Engineer: The target is a DEK C-terminal domain-containing protein from Trichonephila, possibly just one domain of it: MYKNALKEDLIRVVEDLDGTVESTDTIAKLKTKIEKSSTFESDPDFVKTLIQNCIDERVSRNEREATLEKQKVELA

The starting nanobody, numbered sequentially along its chain, is: QVQLVESGGGLAQAGGSLRLSCAASGRTSSIRIMAWFRQPPGKEREFVAAGLWSRSSTYYADSVKGRFTISRDNAKNTVYLQMNSLKPEDTAVYYCAALEKLSSPTEGNFDYWGQGTQVTVSS

Folding the sequences together gives this model.
């Protein structure tokens, strides 16, 4: 379920599930918050989808930012 | 009670663009997920896109990824579907739907539906 997830992805998932994220939360604590959510209890496949979507959006954002940075260097 | 009204449908050429709108009214604070579905001629209604009402997370059917974008204007309680690179296969009645809980955006889970707006893409 958490393959390739970073801490920032888990933070977004907890927030999407209307959970509270503390600055001191570890990855393990974030996973516990996800797995204790009412959404996970009633629809765990949807939670898997939320996690994968957060990962995919981060990867896409990073690729777009890398492309823009390369273009700015080429124009300099 | 939530009412949903779609607009922006019409005729487009293949390769063209259209932007659909879905205006929500009533008890919109209860909405958790907004989605677009479509029903092609002679086929069952199918999922197109969904977004969390108060968050940025979005989801797309594989057939529309990279071409369609769901977005919203919180001030207007309106959700949009930007449809680019249209194909004849995108021809369908497009429906807006709203779900009051965080749950899989399957057709049977949605609480409210709009009337639909026709999109026709000619080759």
């Amino acid at each position: 379920m958490y393959k390739n997830a970073l801490k920032e992805d888990l933070i977004r998932v907890v927030e999407d599930l209307d959970g509270t994220v503390e600055s001191t939360d570890t990855i393990a604590k974030l996973k516990t918050k996800i797995e204790k959510s009412s959404t996970f209890e009633s629809d765990p496949d949807f939670v898997k989808t939320l996690i994968q979507n957060c990962i995919d959006e981060r990867v896409s954002r990073n690729e777009r930012e890398a492309t823009l940075e390369k273009q700015k260097v080429e124009l300099a | 009670q939530v009412q949903l009204v779609e607009s922006g449908g019409g005729l487009a050429q293949a390769g063209g663009s259209l932007r659909l709108s879905c205006a929500a009214s009533g008890r919109t604070s209860s909405i958790r997920i907004m989605a677009w579905f479509r029903q092609p001629p002679g086929k069952e209604r199918e999922f197109v896109a969904a977004g969390l009402w108060s968050r940025s997370s979005t989801y797309y059917a594989d057939s529309v990824k990279g071409r369609f974008t769901i977005s919203r204007d919180n001030a207007k309680n309106t959700v949009y579907l930007q449809m680019n690179s249209l194909k004849p296969e995108d021809t369908a009645v497009y429906y807006c739907a709203a779900l009051e809980k965080l749950s899989s955006p399957t057709e049977g889970n949605f609480d409210y539906w709009g009337q639909g707006t026709q999109v026709t893409v000619s080759s």

Analyst: All structures and binding effects here are model predictions, so experiments could show something different.

Engineer: In the binder's CDR3, Ser103 only grazes the target's Asp43 and Phe46. Does Ser103Leu improve affinity?

Analyst: No, predicted affinity is steady. Leucine rests against Asp43, but a charged residue probably offers it little hydrophobic reward. The starting design remains the template.

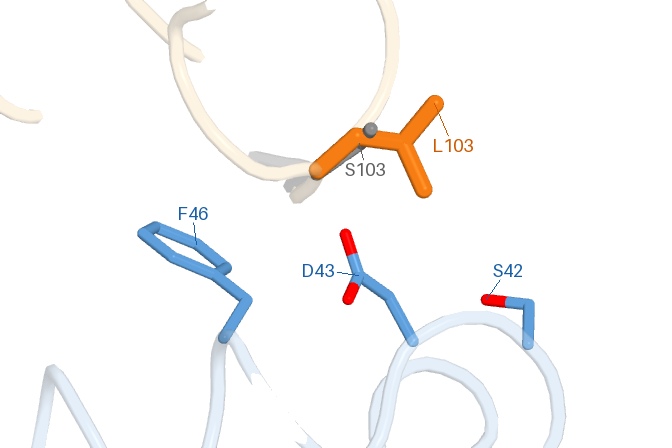
Ser103Leu is shown near the target's Ser42, Asp43 and Phe46, with the old side chain gray, the new one orange and target residues blue. These views use one predicted model apiece and draw its polar contacts as dashes; the text goes by what most predictions agree on, which may be fewer bonds.

Engineer: Ser57 in CDR2 hydrogen-bonds to the target's Asp16. How does Ser57Asn alter the interaction?

Analyst: The predicted interaction is diminished. No reliable placement emerges for this design, so contacts cannot explain the decline.

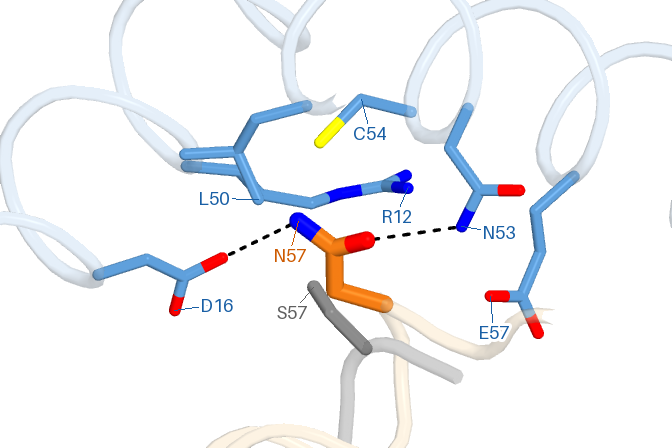
Ser57Asn is shown with the target's Arg12, Asp16, Leu50 and Asn53.

Engineer: Tyr59 in CDR2 lies against the target's Thr49, Leu50 and Asn53. What does Tyr59Met do to binding?

Analyst: Improvement, as predicted by the model. Methionine contacts the target's Phe46 instead, and its flexible, nonpolar chain may fit this helix face better than a rigid ring. This becomes the template.

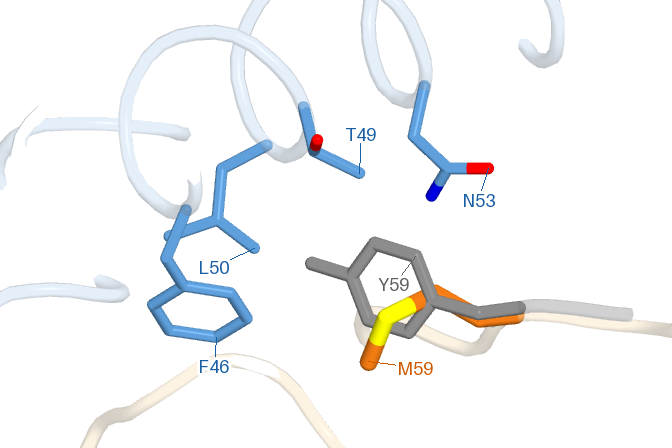
Tyr59Met is shown with the target's Phe46, Thr49, Leu50 and Asn53.

Engineer: Leu52 in CDR2 touches the target's Asp16. Does Leu52Phe raise affinity?

Analyst: No, predicted affinity drops. The ring reaches both Asp16 and Leu50, but the binder's Ser103 loses a hydrogen bond to Asp43. The extra bulk may disturb how the loops sit.

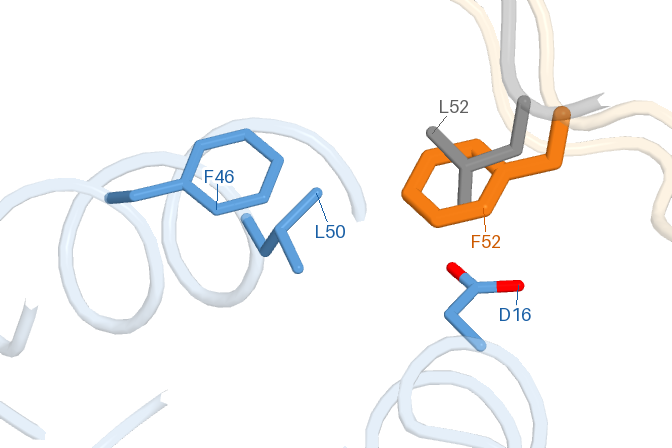
Leu52Phe is shown with the target's Asp16, Phe46 and Leu50.

Engineer: In this template, Ser57 hydrogen-bonds to the target's Arg12 and Asp16. How does Ser57Asn affect the interaction here?

Analyst: The predicted interaction is enhanced. Asparagine hydrogen-bonds to Asp16, Asn53 and the backbone of Leu50, linking two target helices. The binder's Leu52 also reaches Leu50, though Arg55 loses its salt bridge to Asp18 and Thr58 its bond to Glu57.

The same change hurt beside Tyr59, so methionine may leave the amide room to settle. The template now carries Tyr59Met + Ser57Asn.

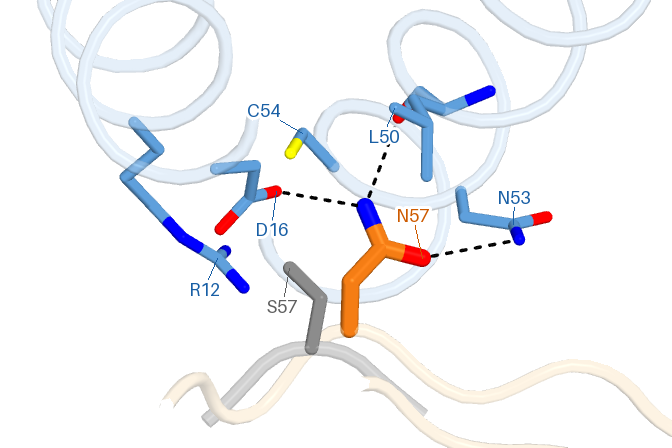
Ser57Asn is shown with the target's Arg12, Asp16, Leu50, Asn53 and Cys54.

Engineer: Leu52 touches the target's Asp16 and Leu50. Arg55 in CDR2 lies along Glu15 and Asp16, bonding to the Glu15 backbone, and Leu102 in CDR3 meets Leu17. What is the consequence of Leu52Met + Arg55Lys + Leu102Thr?

Analyst: A large predicted decline. Methionine keeps both contacts, but lysine retains only Asp16, and threonine trades Leu17 for a backbone bond to Thr39. The binder's Asn57 also loses Leu50. These losses may add up, but no single change can be blamed.

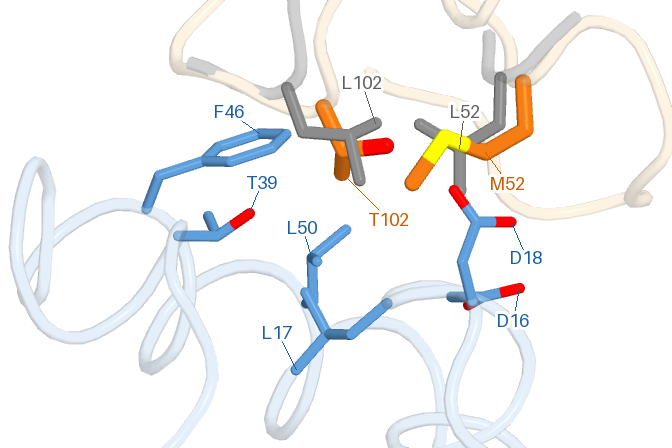
Leu102Thr and Leu52Met are shown with the target's Asp16, Leu17, Thr39 and Leu50.

Engineer: Asn57 bonds to the target's Asp16, Asn53 and Leu50 backbone. Does Asn57Tyr improve affinity?

Analyst: No, predicted affinity drops sharply. Tyrosine leans on Thr49 and Asn53 without those hydrogen bonds, and the binder shifts, taking Arg55 off Glu15. The ring seems too large for the amide's place.

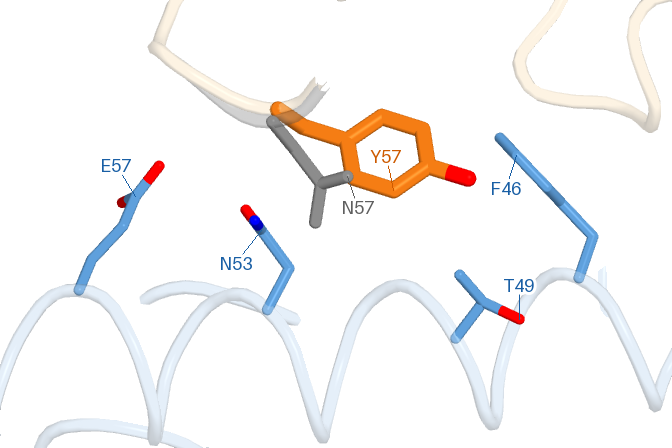
Asn57Tyr is shown near the target's Thr49 and Asn53, with the old binder laid onto the new pose.

Engineer: Leu52 contacts the target's Asp16 and Leu50, Ser56 in CDR2 brushes Arg12, and Leu102 contacts Leu17. How does Leu52Ile + Ser56Gly + Leu102Val alter the interaction?

Analyst: It is greatly diminished in the prediction. Isoleucine loses Leu50, glycine only skims Glu57, and valine swaps Leu17 for a backbone bond to Thr39. The binder's Asn57 loses its Asn53 bond too. Poorer hydrophobic packing may contribute, though the changes cannot be separated.

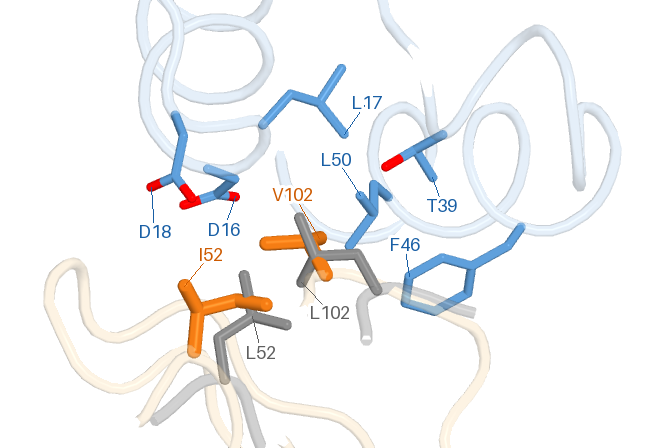
Leu102Val and Leu52Ile are shown with the target's Asp16, Leu17, Thr39 and Leu50.

Engineer: Ser104 in CDR3 hydrogen-bonds to the target's Asp43 through both backbone and side chain. What follows from Ser104Leu?

Analyst: Decline, the model predicts. Leucine keeps the backbone bond and touches Asp45 and Phe46, but has no hydroxyl for Asp43, and the binder's Pro105 loses Phe46. A small polar residue appears to suit this acidic spot better.

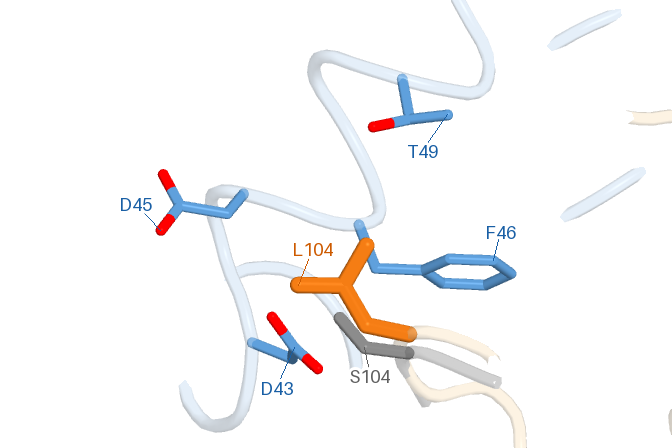
Ser104Leu is shown with the target's Asp43, Asp45 and Phe46.

Engineer: Asn57 links the target's Asp16, Leu50 and Asn53, Leu102 meets Leu17, and Ser104 bonds to Asp43. Does Asn57Val + Leu102Thr + Ser104Val raise affinity?

Analyst: No, predicted affinity falls steeply, and the binder's position is uncertain. Removing two hydrogen-bonding side chains and a hydrophobic contact together is a plausible cause, but the new contacts are unknown.

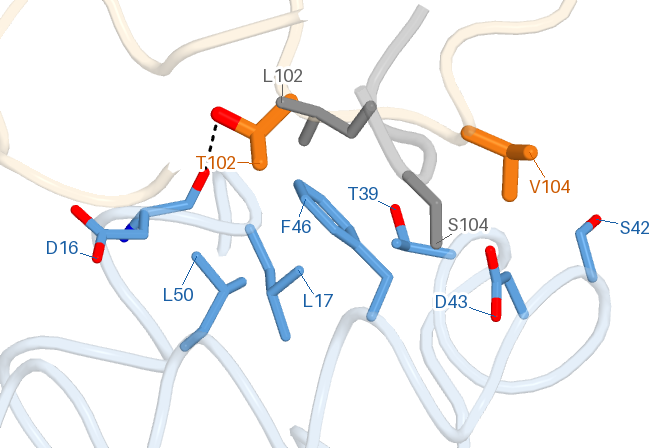
Leu102Thr and Ser104Val are shown with the target's Leu17, Thr39, Asp43 and Phe46.

Engineer: Pro105 in CDR3 sits against the target's Phe46. How does Pro105His affect the interaction?

Analyst: The predicted interaction is much diminished, with no dependable binding arrangement. Proline may both cover the aromatic ring and hold the loop in shape, which histidine might not manage.

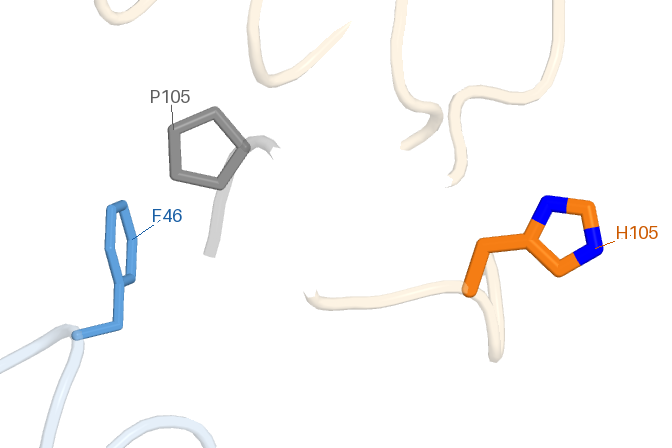
Pro105His is shown beside the target's Phe46, with the variant laid onto the earlier design's pose.

Engineer: Ser103 makes only glancing contact with the target's Asp43 and Phe46. What is the binding consequence of Ser103Arg?

Analyst: Essentially none is predicted. Arginine stays just as peripheral and forms no salt bridge with Asp43. As with leucine, this position seems tolerant because it engages so little. The template is unchanged.

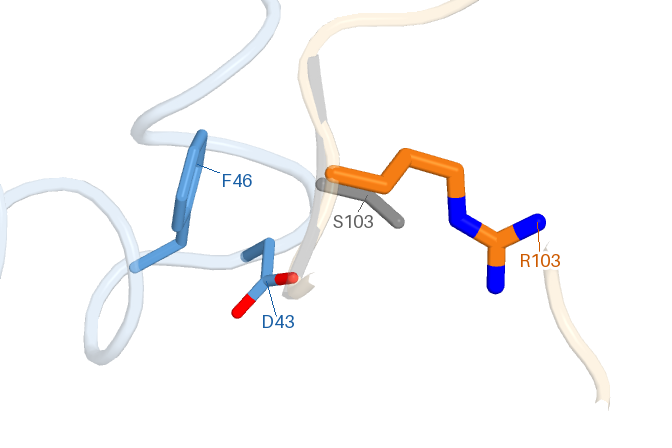
Ser103Arg is shown with the target's Asp43 and Phe46.

Engineer: Thr58 in CDR2 bonds through its backbone to the target's Asn53. Does Thr58Ile improve affinity?

Analyst: No, predicted affinity drops. The backbone bond survives, while the binder's Arg55 regains its Asp18 salt bridge and Leu52 loses Leu50. These contacts do not clearly explain the result.

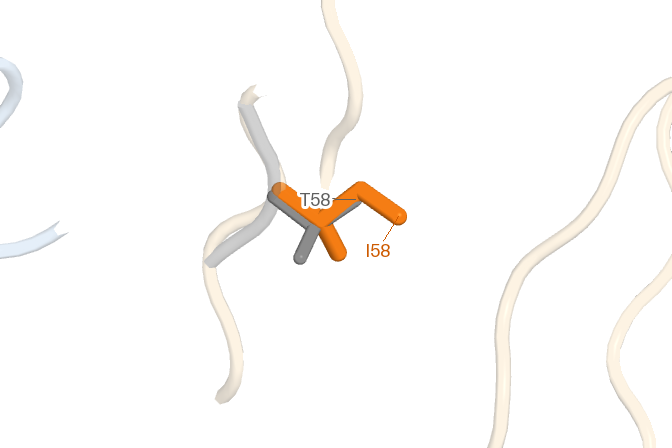
Thr58Ile is shown with no target residue close enough to draw.

Engineer: Arg55 lies along the target's Glu15 and Asp16, Asn57 bonds to Asp16, Leu50 and Asn53, and Leu102 touches Leu17. How does Arg55Ser + Asn57Val + Leu102Ile alter the interaction?

Analyst: It is strongly diminished in the model. Serine bonds to Asp16 but gives up Glu15, and valine touches Leu50 and Asn53 without hydrogen bonds. Isoleucine keeps Leu17 and adds a backbone bond to Thr39. Elsewhere, the binder's Ile33 loses Phe46 and Thr58 loses Asn53. The weakened CDR2 network is a likely culprit, though this design does not isolate it.

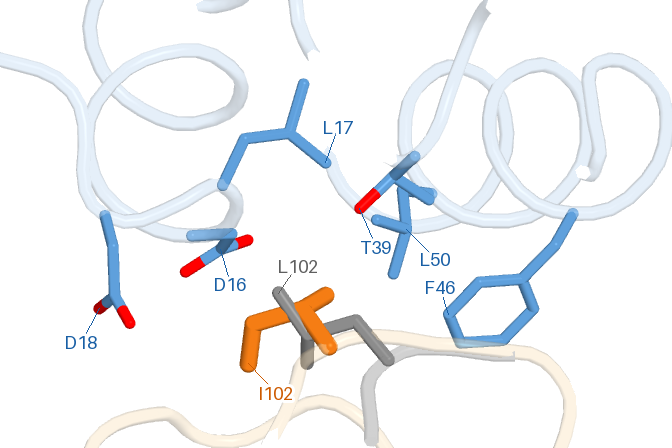
Leu102Ile is shown with the target's Asp16, Leu17, Thr39 and Phe46.

Engineer: In CDR3, Lys101 and Phe110 have no lasting target contact, and Ser103 skims Asp43 and Phe46. What does Lys101Arg + Ser103Leu + Phe110Val do?

Analyst: Improvement is the prediction. Arg101 and Val110 still make no consistent contact, and Leu103 just brushes Ser42, Asp43 and Phe46. The binder's Leu102 gains a backbone bond to Thr39, but that bond also appears in poorer designs. An indirect effect on loop shape is possible. Ser103Leu alone was neutral in the starting design, and no one change can take the credit. All three enter the template.

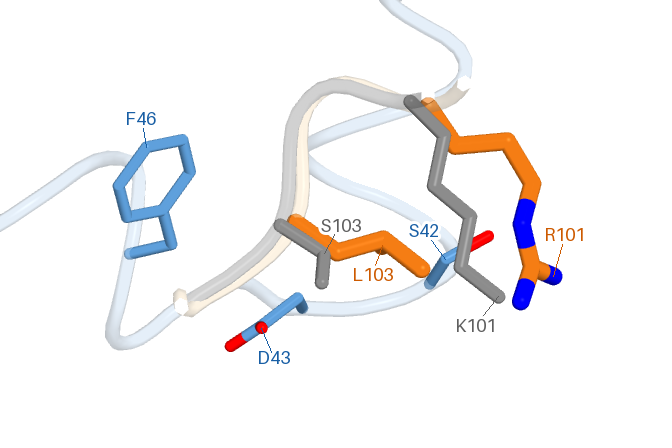
Ser103Leu and Lys101Arg are shown with the target's Ser42, Asp43 and Phe46.

Engineer: Ile33 in CDR1 contacts the target's Phe46, Asn57 bonds to Asp16, Leu50 and Asn53, and Leu103 lightly touches Ser42, Asp43 and Phe46. Does Ile33Tyr + Asn57Tyr + Leu103Ile raise affinity?

Analyst: No, predicted affinity drops sharply, and the model cannot place the binder reliably. Asn57Tyr was very damaging alone and may be enough to explain this, so the other two changes remain unjudged.

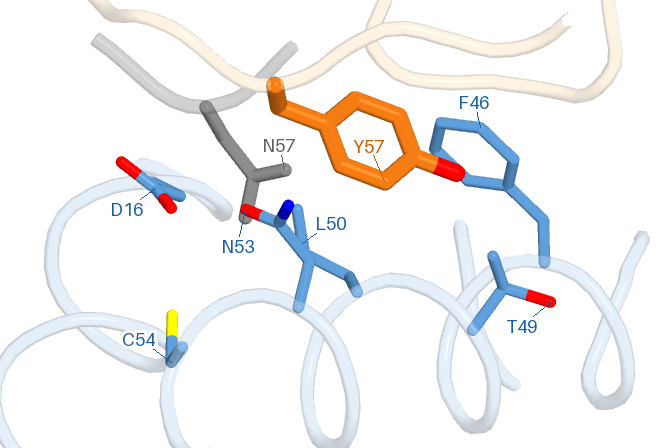
Asn57Tyr is shown with the target's Asp16, Thr49, Leu50 and Asn53.

Engineer: Which design is best overall?

Analyst: The template carrying Ser57Asn + Tyr59Met + Lys101Arg + Ser103Leu + Phe110Val. It is predicted to bind far better than the start, with a confidently modelled interface. Its sequence is: QVQLVESGGGLAQAGGSLRLSCAASGRTSSIRIMAWFRQPPGKEREFVAAGLWSRSNTMYADSVKGRFTISRDNAKNTVYLQMNSLKPEDTAVYYCAALERLLSPTEGNVDYWGQGTQVTVSS

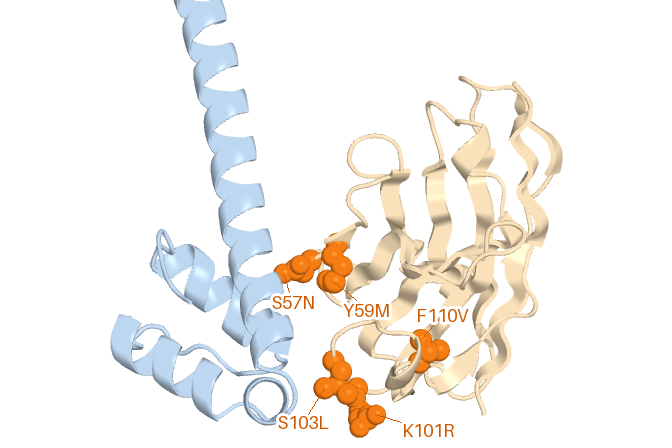
The whole final complex is shown with the target pale blue, the binder pale orange and side chains that differ from the start as orange spheres.

Engineer: What does this target want from a binder?

Analyst: The predictions favor modestly sized nonpolar side chains on its hydrophobic patch. The binder's Ile33, Met59 and Pro105 surround the target's Phe46, while Leu52 covers Leu50 and Leu102 covers Leu17.

Around that patch, they favor well-placed polar groups. The binder's Asn57, when paired with Met59, links Asp16, Asn53 and the Leu50 backbone, supported by Thr58's backbone bond to Asn53. Ser104 offers a hydroxyl to Asp43, and the basic Arg32 and Arg55 meet the acidic stretch of Glu15, Asp16 and Asp18. Binder position 103 tolerates varied side chains.

They disfavor the aromatic rings tried at binder positions 52 and 57, histidine at 105, and larger hydrophobic replacements for Thr58 or Ser104. Combinations that shorten Leu102 also fare badly, although its share is uncertain. A change is best judged together with its neighbors, since the same asparagine at 57 is predicted to hurt beside tyrosine and help beside methionine.